# Fitting a minibinder to the aromatic face of a cold shock protein

The site on this cold shock protein from Desulfobacterales posed a mixed chemical problem. Tryptophan and phenylalanine rings lay exposed on its β-strands, bordered by lysines and acidic residues, so a partner had to cover a greasy surface while leaving the surrounding charges paired or solvated.

The target sequence: MSNGIVKWFSESKGFGFIEHAGGGKDVFVHHSGINASGFKVLNEGDHVSFDIEDGPKGPSAANVTVI

The starting design, a helical minibinder of 80 residues: SLKRLKKRLIRLLKRVLRRRGLNYDGILDAFENDGFEDELFMDFTRFAIRKLRKKGDFEGARRVREMLREFEREFRRENQ

The predicted pose of the binder on its target:
């Protein structure tokens, strides 16, 4: 379980990046990893909890929940 | 080439964003090195232009928009 702040999210593409609270590489997020019903978007500055998975393009966020 | 234009645009983005206290270097490095779609990179660049305008950096926003247009032309040409 990690915490972070959404740094950027593209609604049109359904992708974005989260700044990890502990530092390090920004974490990629695909809309399918957002833990919400309905339209899955994040907003710059949202505080989120998430799990980190290894992906082919580096760390990826899963179970992303706005807190 | 598209790769060369992308590198130049990334360098410009890092410089203009940093001078306004905006650190997006990690995201820009991901676009340069990690194989994300060029269309996503163009969308990020449009976001960056909006951030620069919000900070009052209209010259920086204009320069980025000019280089983005060049990138977009090359993208269309290479994807015909």
């Amino acid at each position: 379980m990690s915490n972070g702040i959404v740094k950027w999210f593209s609604e049109s593409k359904g992708f974005g990046f989260i700044e990890h609270a502990g530092g390090g590489k920004d974490v990629f997020v695909h809309h399918s990893g957002i833990n919400a019903s309905g339209f899955k978007v994040l907003n710059e500055g949202d505080h989120v909890s998430f799990d980190i998975e290894d992906g082919p393009k580096g760390p990826s966020a899963a179970n992303v929940t706005v807190i | 080439s598209l790769k060369r234009l992308k590198k130049r645009l990334i360098r410009l983005l890092k410089r203009v964003l940093r001078r306004r206290g905006l650190n997006y270097d990690g995201i820009l490095d991901a676009f340069e090195n990690d194989g994300f779609e060029d269309e996503l990179f163009m969308d990020f660049t449009r976001f960056a232009i909006r951030k620069l305008r919000k900070k009052g950096d209209f010259e920086g926003a204009r320069r980025v928009r000019e280089m983005l247009r060049e990138f977009e032309r090359e993208f269309r040409r290479e994807n015909q």

All structures and binding outcomes here were predicted, and none was measured. A script chose the mutations, and each variant was compared with its parent, the best design up to that point.

## 1. Positions 40 and 51

Isoleucine in place of Leu40, with glutamine in place of Lys51, was evaluated for binding, and the prediction was strongly unfavorable. In the parent's third helix, Leu40 rested against the target's Trp8, Lys13 and Phe15, while Lys51 formed a salt bridge with target Glu44. The variant could not be placed reliably on the target. Either β-branching in the helix or the lost charge could have been responsible.

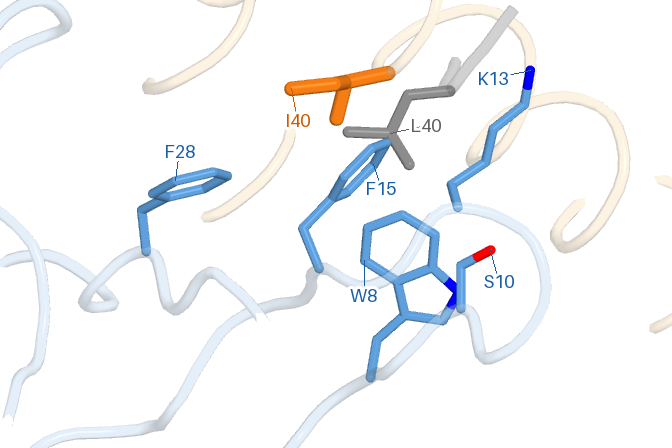
Isoleucine in place of Leu40, with the old side chain gray, the new one orange, and target residues, including Trp8, Lys13 and Phe15, blue. The close-ups each come from a single predicted structure, whose polar contacts are dashed; the description keeps to bonds found in a majority of the models.

## 2. Positions 36 and 47

The verdict on methionine in place of Phe36 and tyrosine in place of Phe47 was sharply reduced predicted binding. Phe36 had reached from a binder loop to the target's Phe17, Phe28 and Lys57, and Phe47, in the third helix, had met target Trp8 and Glu44. No convincing complex emerged, and with two aromatic residues altered together, neither could be singled out.

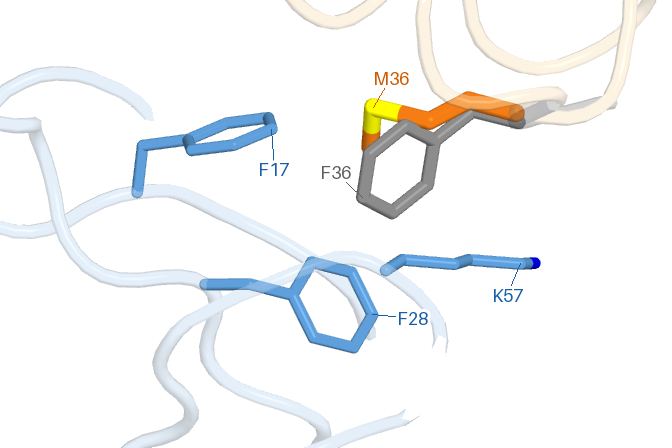
Methionine in place of Phe36, overlaid on the parent's pose beside target Phe17, Phe28 and Lys57.

## 3. Position 40

With tyrosine in place of Leu40, binding was predicted to weaken. Leucine had touched the target's Trp8, Lys13 and Phe15, whereas tyrosine kept only Phe15. In this setting the larger, flatter side chain apparently fitted the surface less well, and the starting design remained the parent.

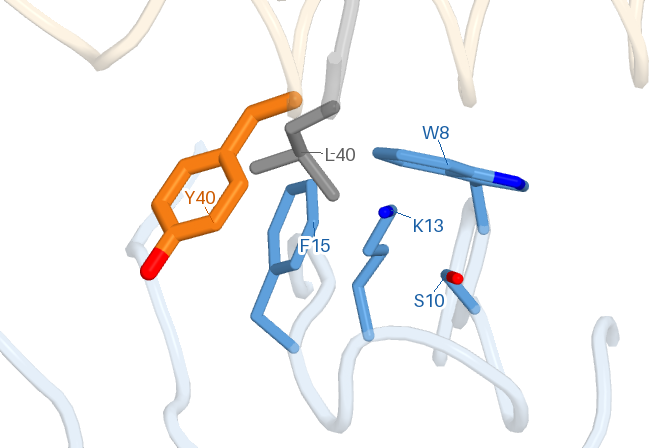
Tyrosine in place of Leu40, near target Trp8, Ser10, Lys13 and Phe15.

## 4. Position 34

Given phenylalanine in place of Asp34, the binder was expected to be a tighter partner. This loop position gave up a salt bridge to target Lys25 and instead laid a ring against target Lys57 and Gly58. An exposed ion pair is often worth little, and covering a lysine's methylenes and the open backbone of a glycine plausibly paid more. This variant became the parent.

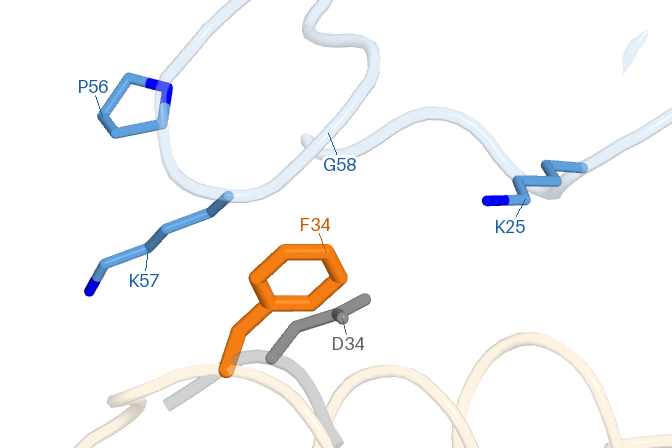
Phenylalanine in place of Asp34, with target Lys25, Pro56, Lys57 and Gly58.

## 5. Position 40

Tyrosine in place of Leu40 was evaluated again, now alongside Phe34, and the computed call was strongly unfavorable. The ring retained leucine's contacts with target Lys13 and Phe15 but not the one with Trp8. That loss may have contributed, although the contacts did not explain why the penalty was larger this time.

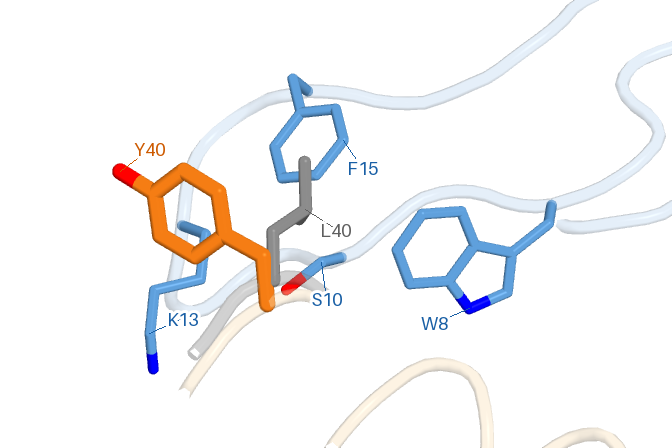
Tyrosine in place of Leu40, beside the target's Trp8, Lys13 and Phe15.

## 6. Positions 26 and 39

For phenylalanine in place of Gly26 and arginine in place of Glu39, the verdict was much weaker modelled binding. The binder's Gly26, in the second helix, had only grazed target Asp26, while Glu39, in the third, had paired with target Lys13. The variant had no well-defined docking position. A ring may have crowded the first site, or arginine may have repelled the lysine at the second.

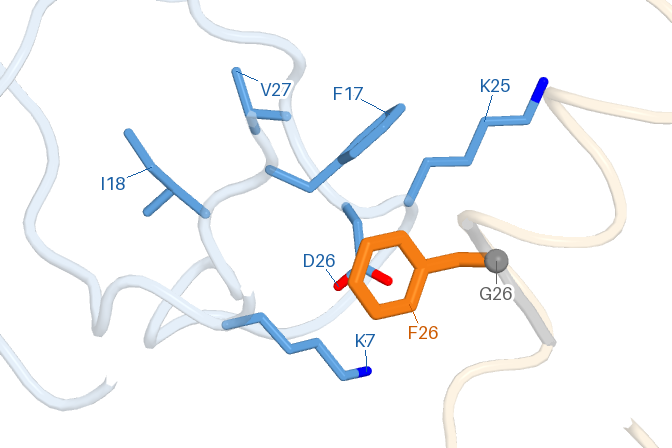
Phenylalanine in place of Gly26, superimposed on the parent's pose near target Lys7, Phe17, Lys25 and Asp26.

## 7. Position 69

With glutamate in place of Arg69, predicted binding was essentially unchanged. Neither side chain made a lasting contact with the target from this position in the fourth helix, which probably explains why a full charge reversal mattered so little. The mutation was not carried forward.

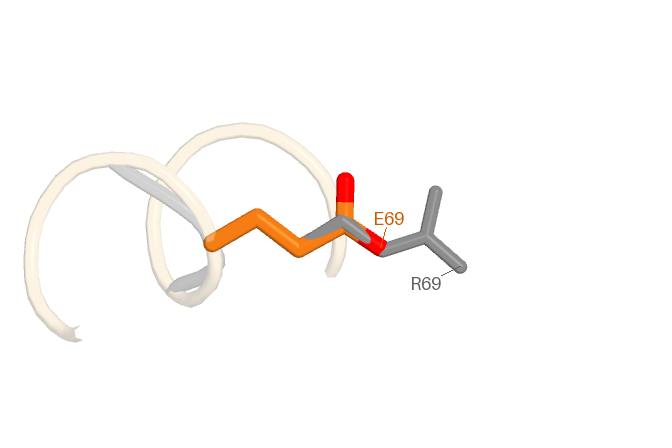
Glutamate in place of Arg69, with no target residue near enough to be drawn.

## 8. Positions 23 and 34

Glutamine in place of Asn23, together with aspartate in place of Phe34, was expected to make the binder a looser partner. Loop position 23 kept its backbone hydrogen bond to target Lys7. The restored aspartate, however, only brushed target Lys25 and Lys57, where phenylalanine had lain against Lys57 and Gly58. In light of variant 4, losing the ring was the likelier cause, though glutamine could have contributed.

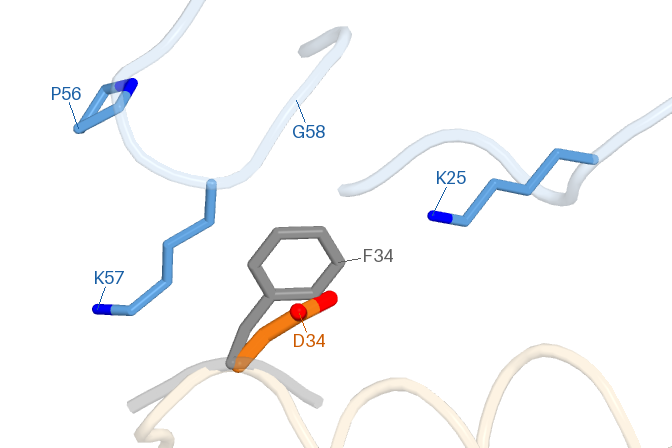
Aspartate in place of Phe34, near target Lys25, Pro56, Lys57 and Gly58.

## 9. Positions 40 and 44

Arginine in place of Leu40 and methionine in place of Phe44 were assessed together, and the prediction was heavily against them. Both original residues had leaned from the third helix onto target Trp8, with Leu40 also reaching Lys13 and Phe15. No dependable binding mode remained. A positive charge beside that lysine and the removal of a ring from the tryptophan were both plausible causes.

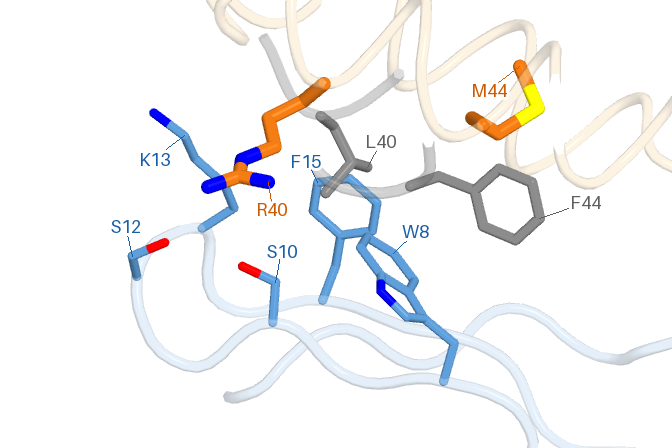
Arginine in place of Leu40 and methionine in place of Phe44, with target Trp8, Lys13 and Phe15.

## 10. Positions 35 and 40

The verdict on histidine in place of Gly35, combined with tyrosine in place of Leu40, was improved predicted binding. In the binder's loop, glycine's backbone hydrogen bond to target Lys57 gave way to one between the main chains of His35 and target Pro56. Tyr40 left target Trp8, kept Lys13 and Phe15, and now reached Phe28 and Lys57.

The neighbors adjusted too. The binder's Phe31 traded target Trp8 for Phe15, Glu37 gained a salt bridge to target Lys57, Asp43 settled against target Lys13, and Phe47 lost touch with target Glu44. Only His35 distinguished this design from variant 5, so it made the difference when tyrosine was present, perhaps by reshaping the loop. Both mutations passed into the new parent.

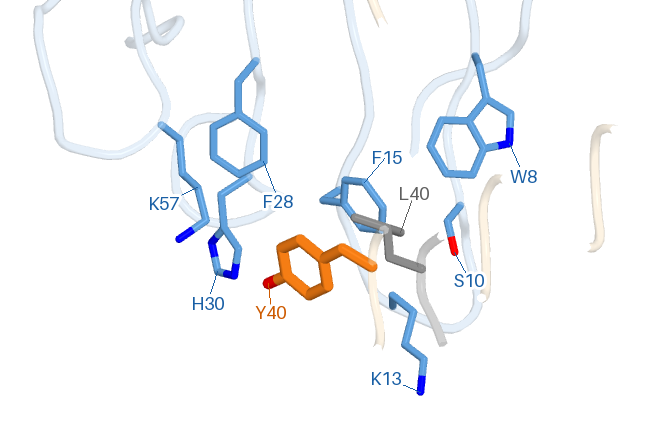
Tyrosine in place of Leu40, among target Trp8, Lys13, Phe15, Phe28 and Lys57.

## 11. Position 30

With isoleucine in place of Ala30, computed binding fell. This second-helix position still met target Phe17 and now also pressed on target Asp26, as did the binder's Ile27, but His35 lost its hydrogen bond to target Pro56. The extra bulk may have nudged the binder enough to unseat the loop.

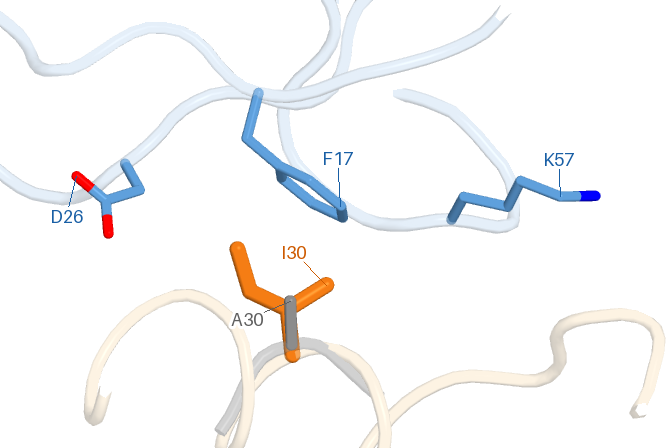
Isoleucine in place of Ala30, with target Phe17, Asp26 and Lys57.

## 12. Position 44

Given arginine in place of Phe44, the binder was expected to be a far looser partner. The phenylalanine had sat against target Trp8, and without it the complex could not be modelled with confidence. This single mutation suggested that the third helix needed a nonpolar surface over the indole, for which a flexible, charged side chain was a poor substitute.

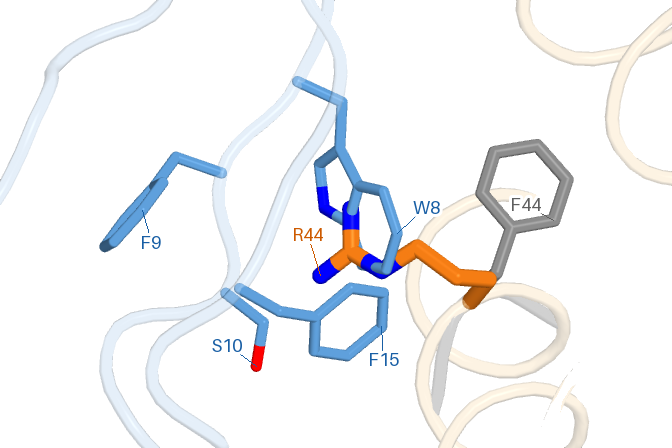
Arginine in place of Phe44, overlaid on the parent's pose near target Trp8, Phe9 and Phe15.

## 13. Position 40

Lysine in place of Tyr40 was evaluated, and the predicted effect on binding was very unfavorable. Tyrosine had spanned the target's Lys13, Phe15, Phe28 and Lys57, whereas the variant found no reliable seat. Repulsion from the two target lysines was a reasonable inference, consistent with the arginine in variant 9.

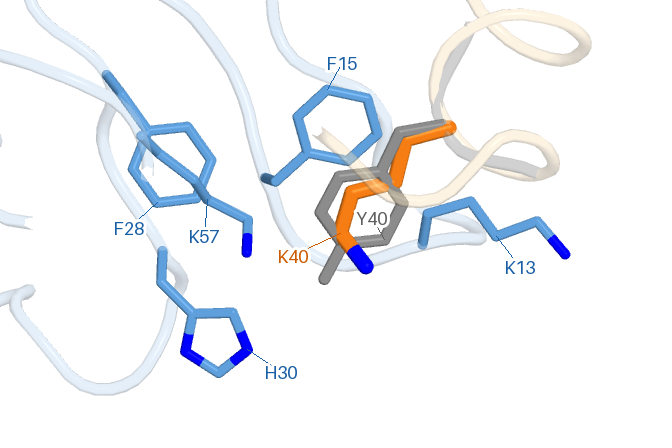
Lysine in place of Tyr40, set onto the parent's pose among target Lys13, Phe15, Phe28 and Lys57.

## 14. Position 40

The verdict on histidine in place of Tyr40 was greatly reduced modelled binding. The smaller, polar ring held target Lys13 and Phe15 but lost Phe28 and Lys57. The binder's Phe31 exchanged target Phe17 for Trp8, and Phe36 picked up target Phe15. Backbone hydrogen bonds from Ile27 to target Asp26 and from His35 to target Pro56 also disappeared, suggesting a disturbance well beyond the mutated site.

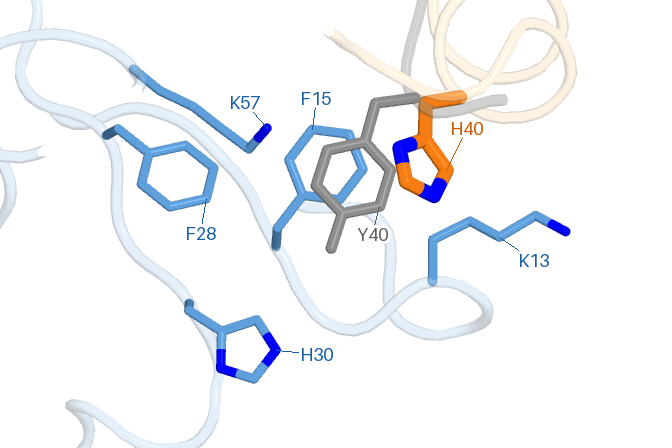
Histidine in place of Tyr40, with target Lys13, Phe15, Phe28 and Lys57.

## 15. Position 27

With tryptophan in place of Ile27, predicted binding dropped steeply. From the second helix, isoleucine had nestled among the target's Lys7, Trp8 and Phe17 and made a backbone hydrogen bond to Asp26. The variant yielded no trustworthy arrangement of the two proteins, probably because an indole was too large for that space.

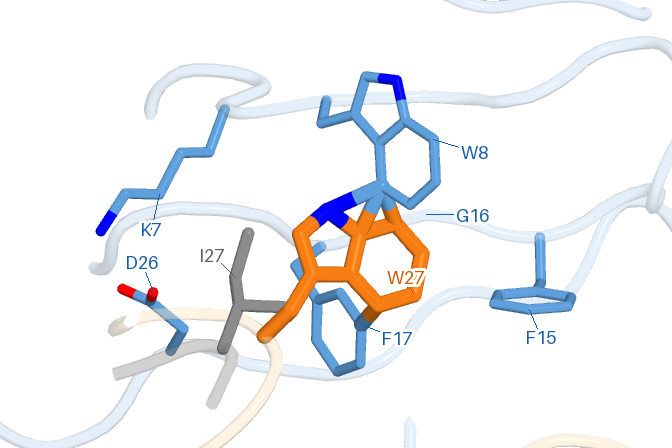
Tryptophan in place of Ile27, near target Lys7, Trp8, Phe17 and Asp26.

## 16. Position 40

Alanine in place of Tyr40 was expected to leave the binder about as tight a partner as before. Of tyrosine's contacts, only target Phe15 remained. As with histidine, the binder's Phe31 moved from target Phe17 to Trp8, Phe36 gained target Phe15, and Ile27 lost its bond to target Asp26. In addition, Glu37 met target Lys13 and Phe34 slipped off target Gly58.

Here, however, the bond from His35 to target Pro56 survived. The tyrosine ring was evidently dispensable, perhaps because a methyl group let its neighbors repack without burying polar atoms. The parent kept Tyr40.

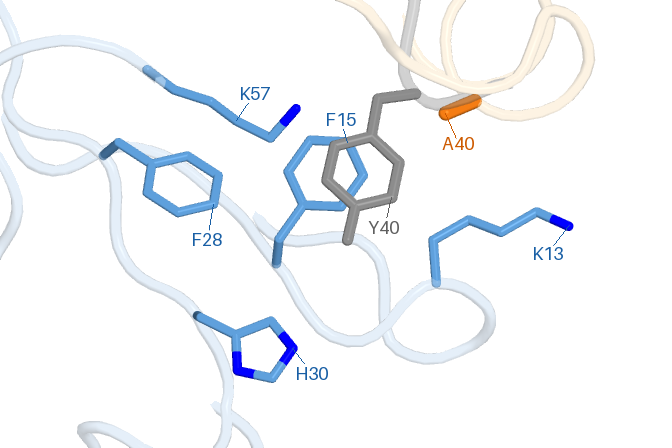
Alanine in place of Tyr40, beside target Lys13, Phe15, Phe28 and Lys57.

## 17. Position 34

Tyrosine in place of Phe34 was assessed, and the computed call was neutral. The ring stayed on target Lys57 and Gly58, extended to Pro59, and gained a hydrogen bond to Lys25. That bond may merely have replaced one with water, so the added contacts brought no clear benefit. Phe34 was retained.

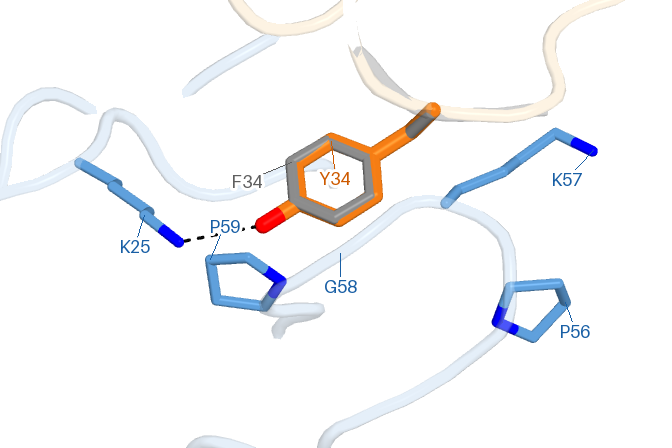
Tyrosine in place of Phe34, with target Lys25, Lys57, Gly58 and Pro59.

## 18. Position 37

For lysine in place of Glu37, the verdict was much poorer predicted binding. Glutamate had tied the binder's loop to target Lys57 through a salt bridge, while lysine made no persistent contact. Tyr40 also lost target Lys57, and His35 its bond to target Pro56. New packing of Ile27 on target Asp26 and a salt bridge from Asp43 to target Lys13 did not compensate. Like charges probably pushed the two loops apart.

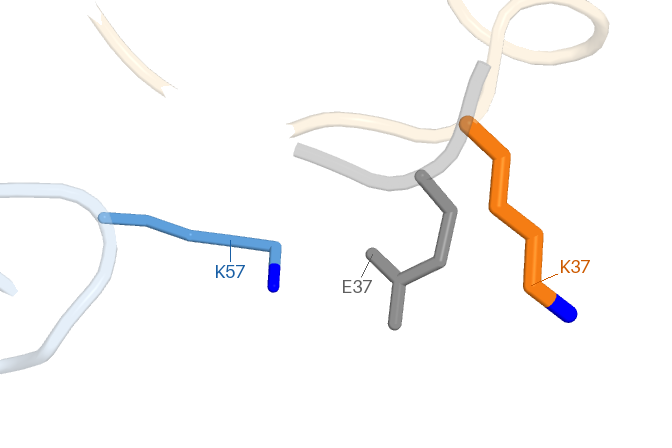
Lysine in place of Glu37, shown with target Lys57.

## 19. Position 36

With glutamine in place of Phe36, binding was predicted to be far weaker. This loop phenylalanine had bridged the target's Phe17, Phe28 and Lys57, and no credible complex was found without it. An amide presumably could not replace a ring on so nonpolar a patch, a reading that also fitted the methionine in variant 2.

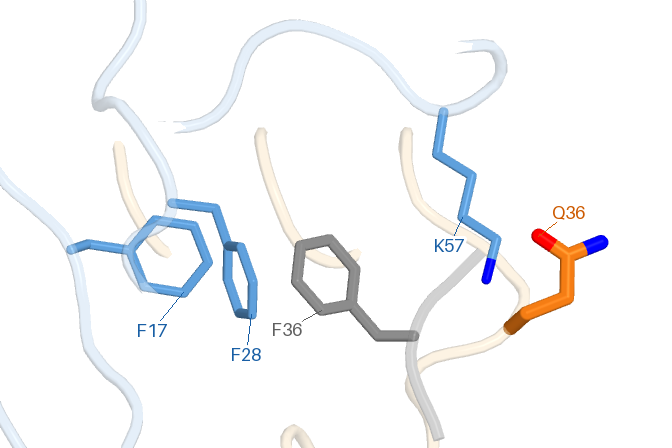
Glutamine in place of Phe36, near target Phe17, Phe28 and Lys57.

## What the target wants from a binder

The best design was variant 10, carrying Phe34, His35 and Tyr40. Its interface was modelled with confidence, and its predicted binding was far better than that of the starting design.

Its sequence: SLKRLKKRLIRLLKRVLRRRGLNYDGILDAFENFHFEDEYFMDFTRFAIRKLRKKGDFEGARRVREMLREFEREFRRENQ

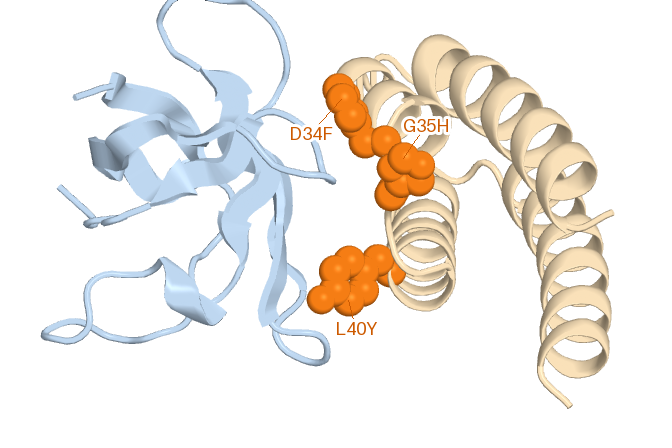
The whole final complex, with the target pale blue, the binder pale orange, and the side chains changed from the start as orange spheres.

The predictions favored a close-fitting nonpolar cover for the target's rings: phenylalanine at binder position 36 over Phe17 and Phe28, phenylalanine at 44 over Trp8, isoleucine at 27 and a small residue at 30. The binder's Phe31 and Phe47 completed that cover, though neither was tested alone. Along the target loop from Pro56 to Gly58, they favored an aromatic ring at binder position 34, histidine at 35 with its main-chain hydrogen bond, and glutamate at 37 facing Lys57. Position 40 depended on context, with leucine preferred to tyrosine alongside Gly35, and tyrosine or alanine serving about equally alongside His35.

The predictions argued against extra bulk at binder positions 27 and 30, a polar side chain at 36, histidine at 40, and positive charge at 37, 40 or 44.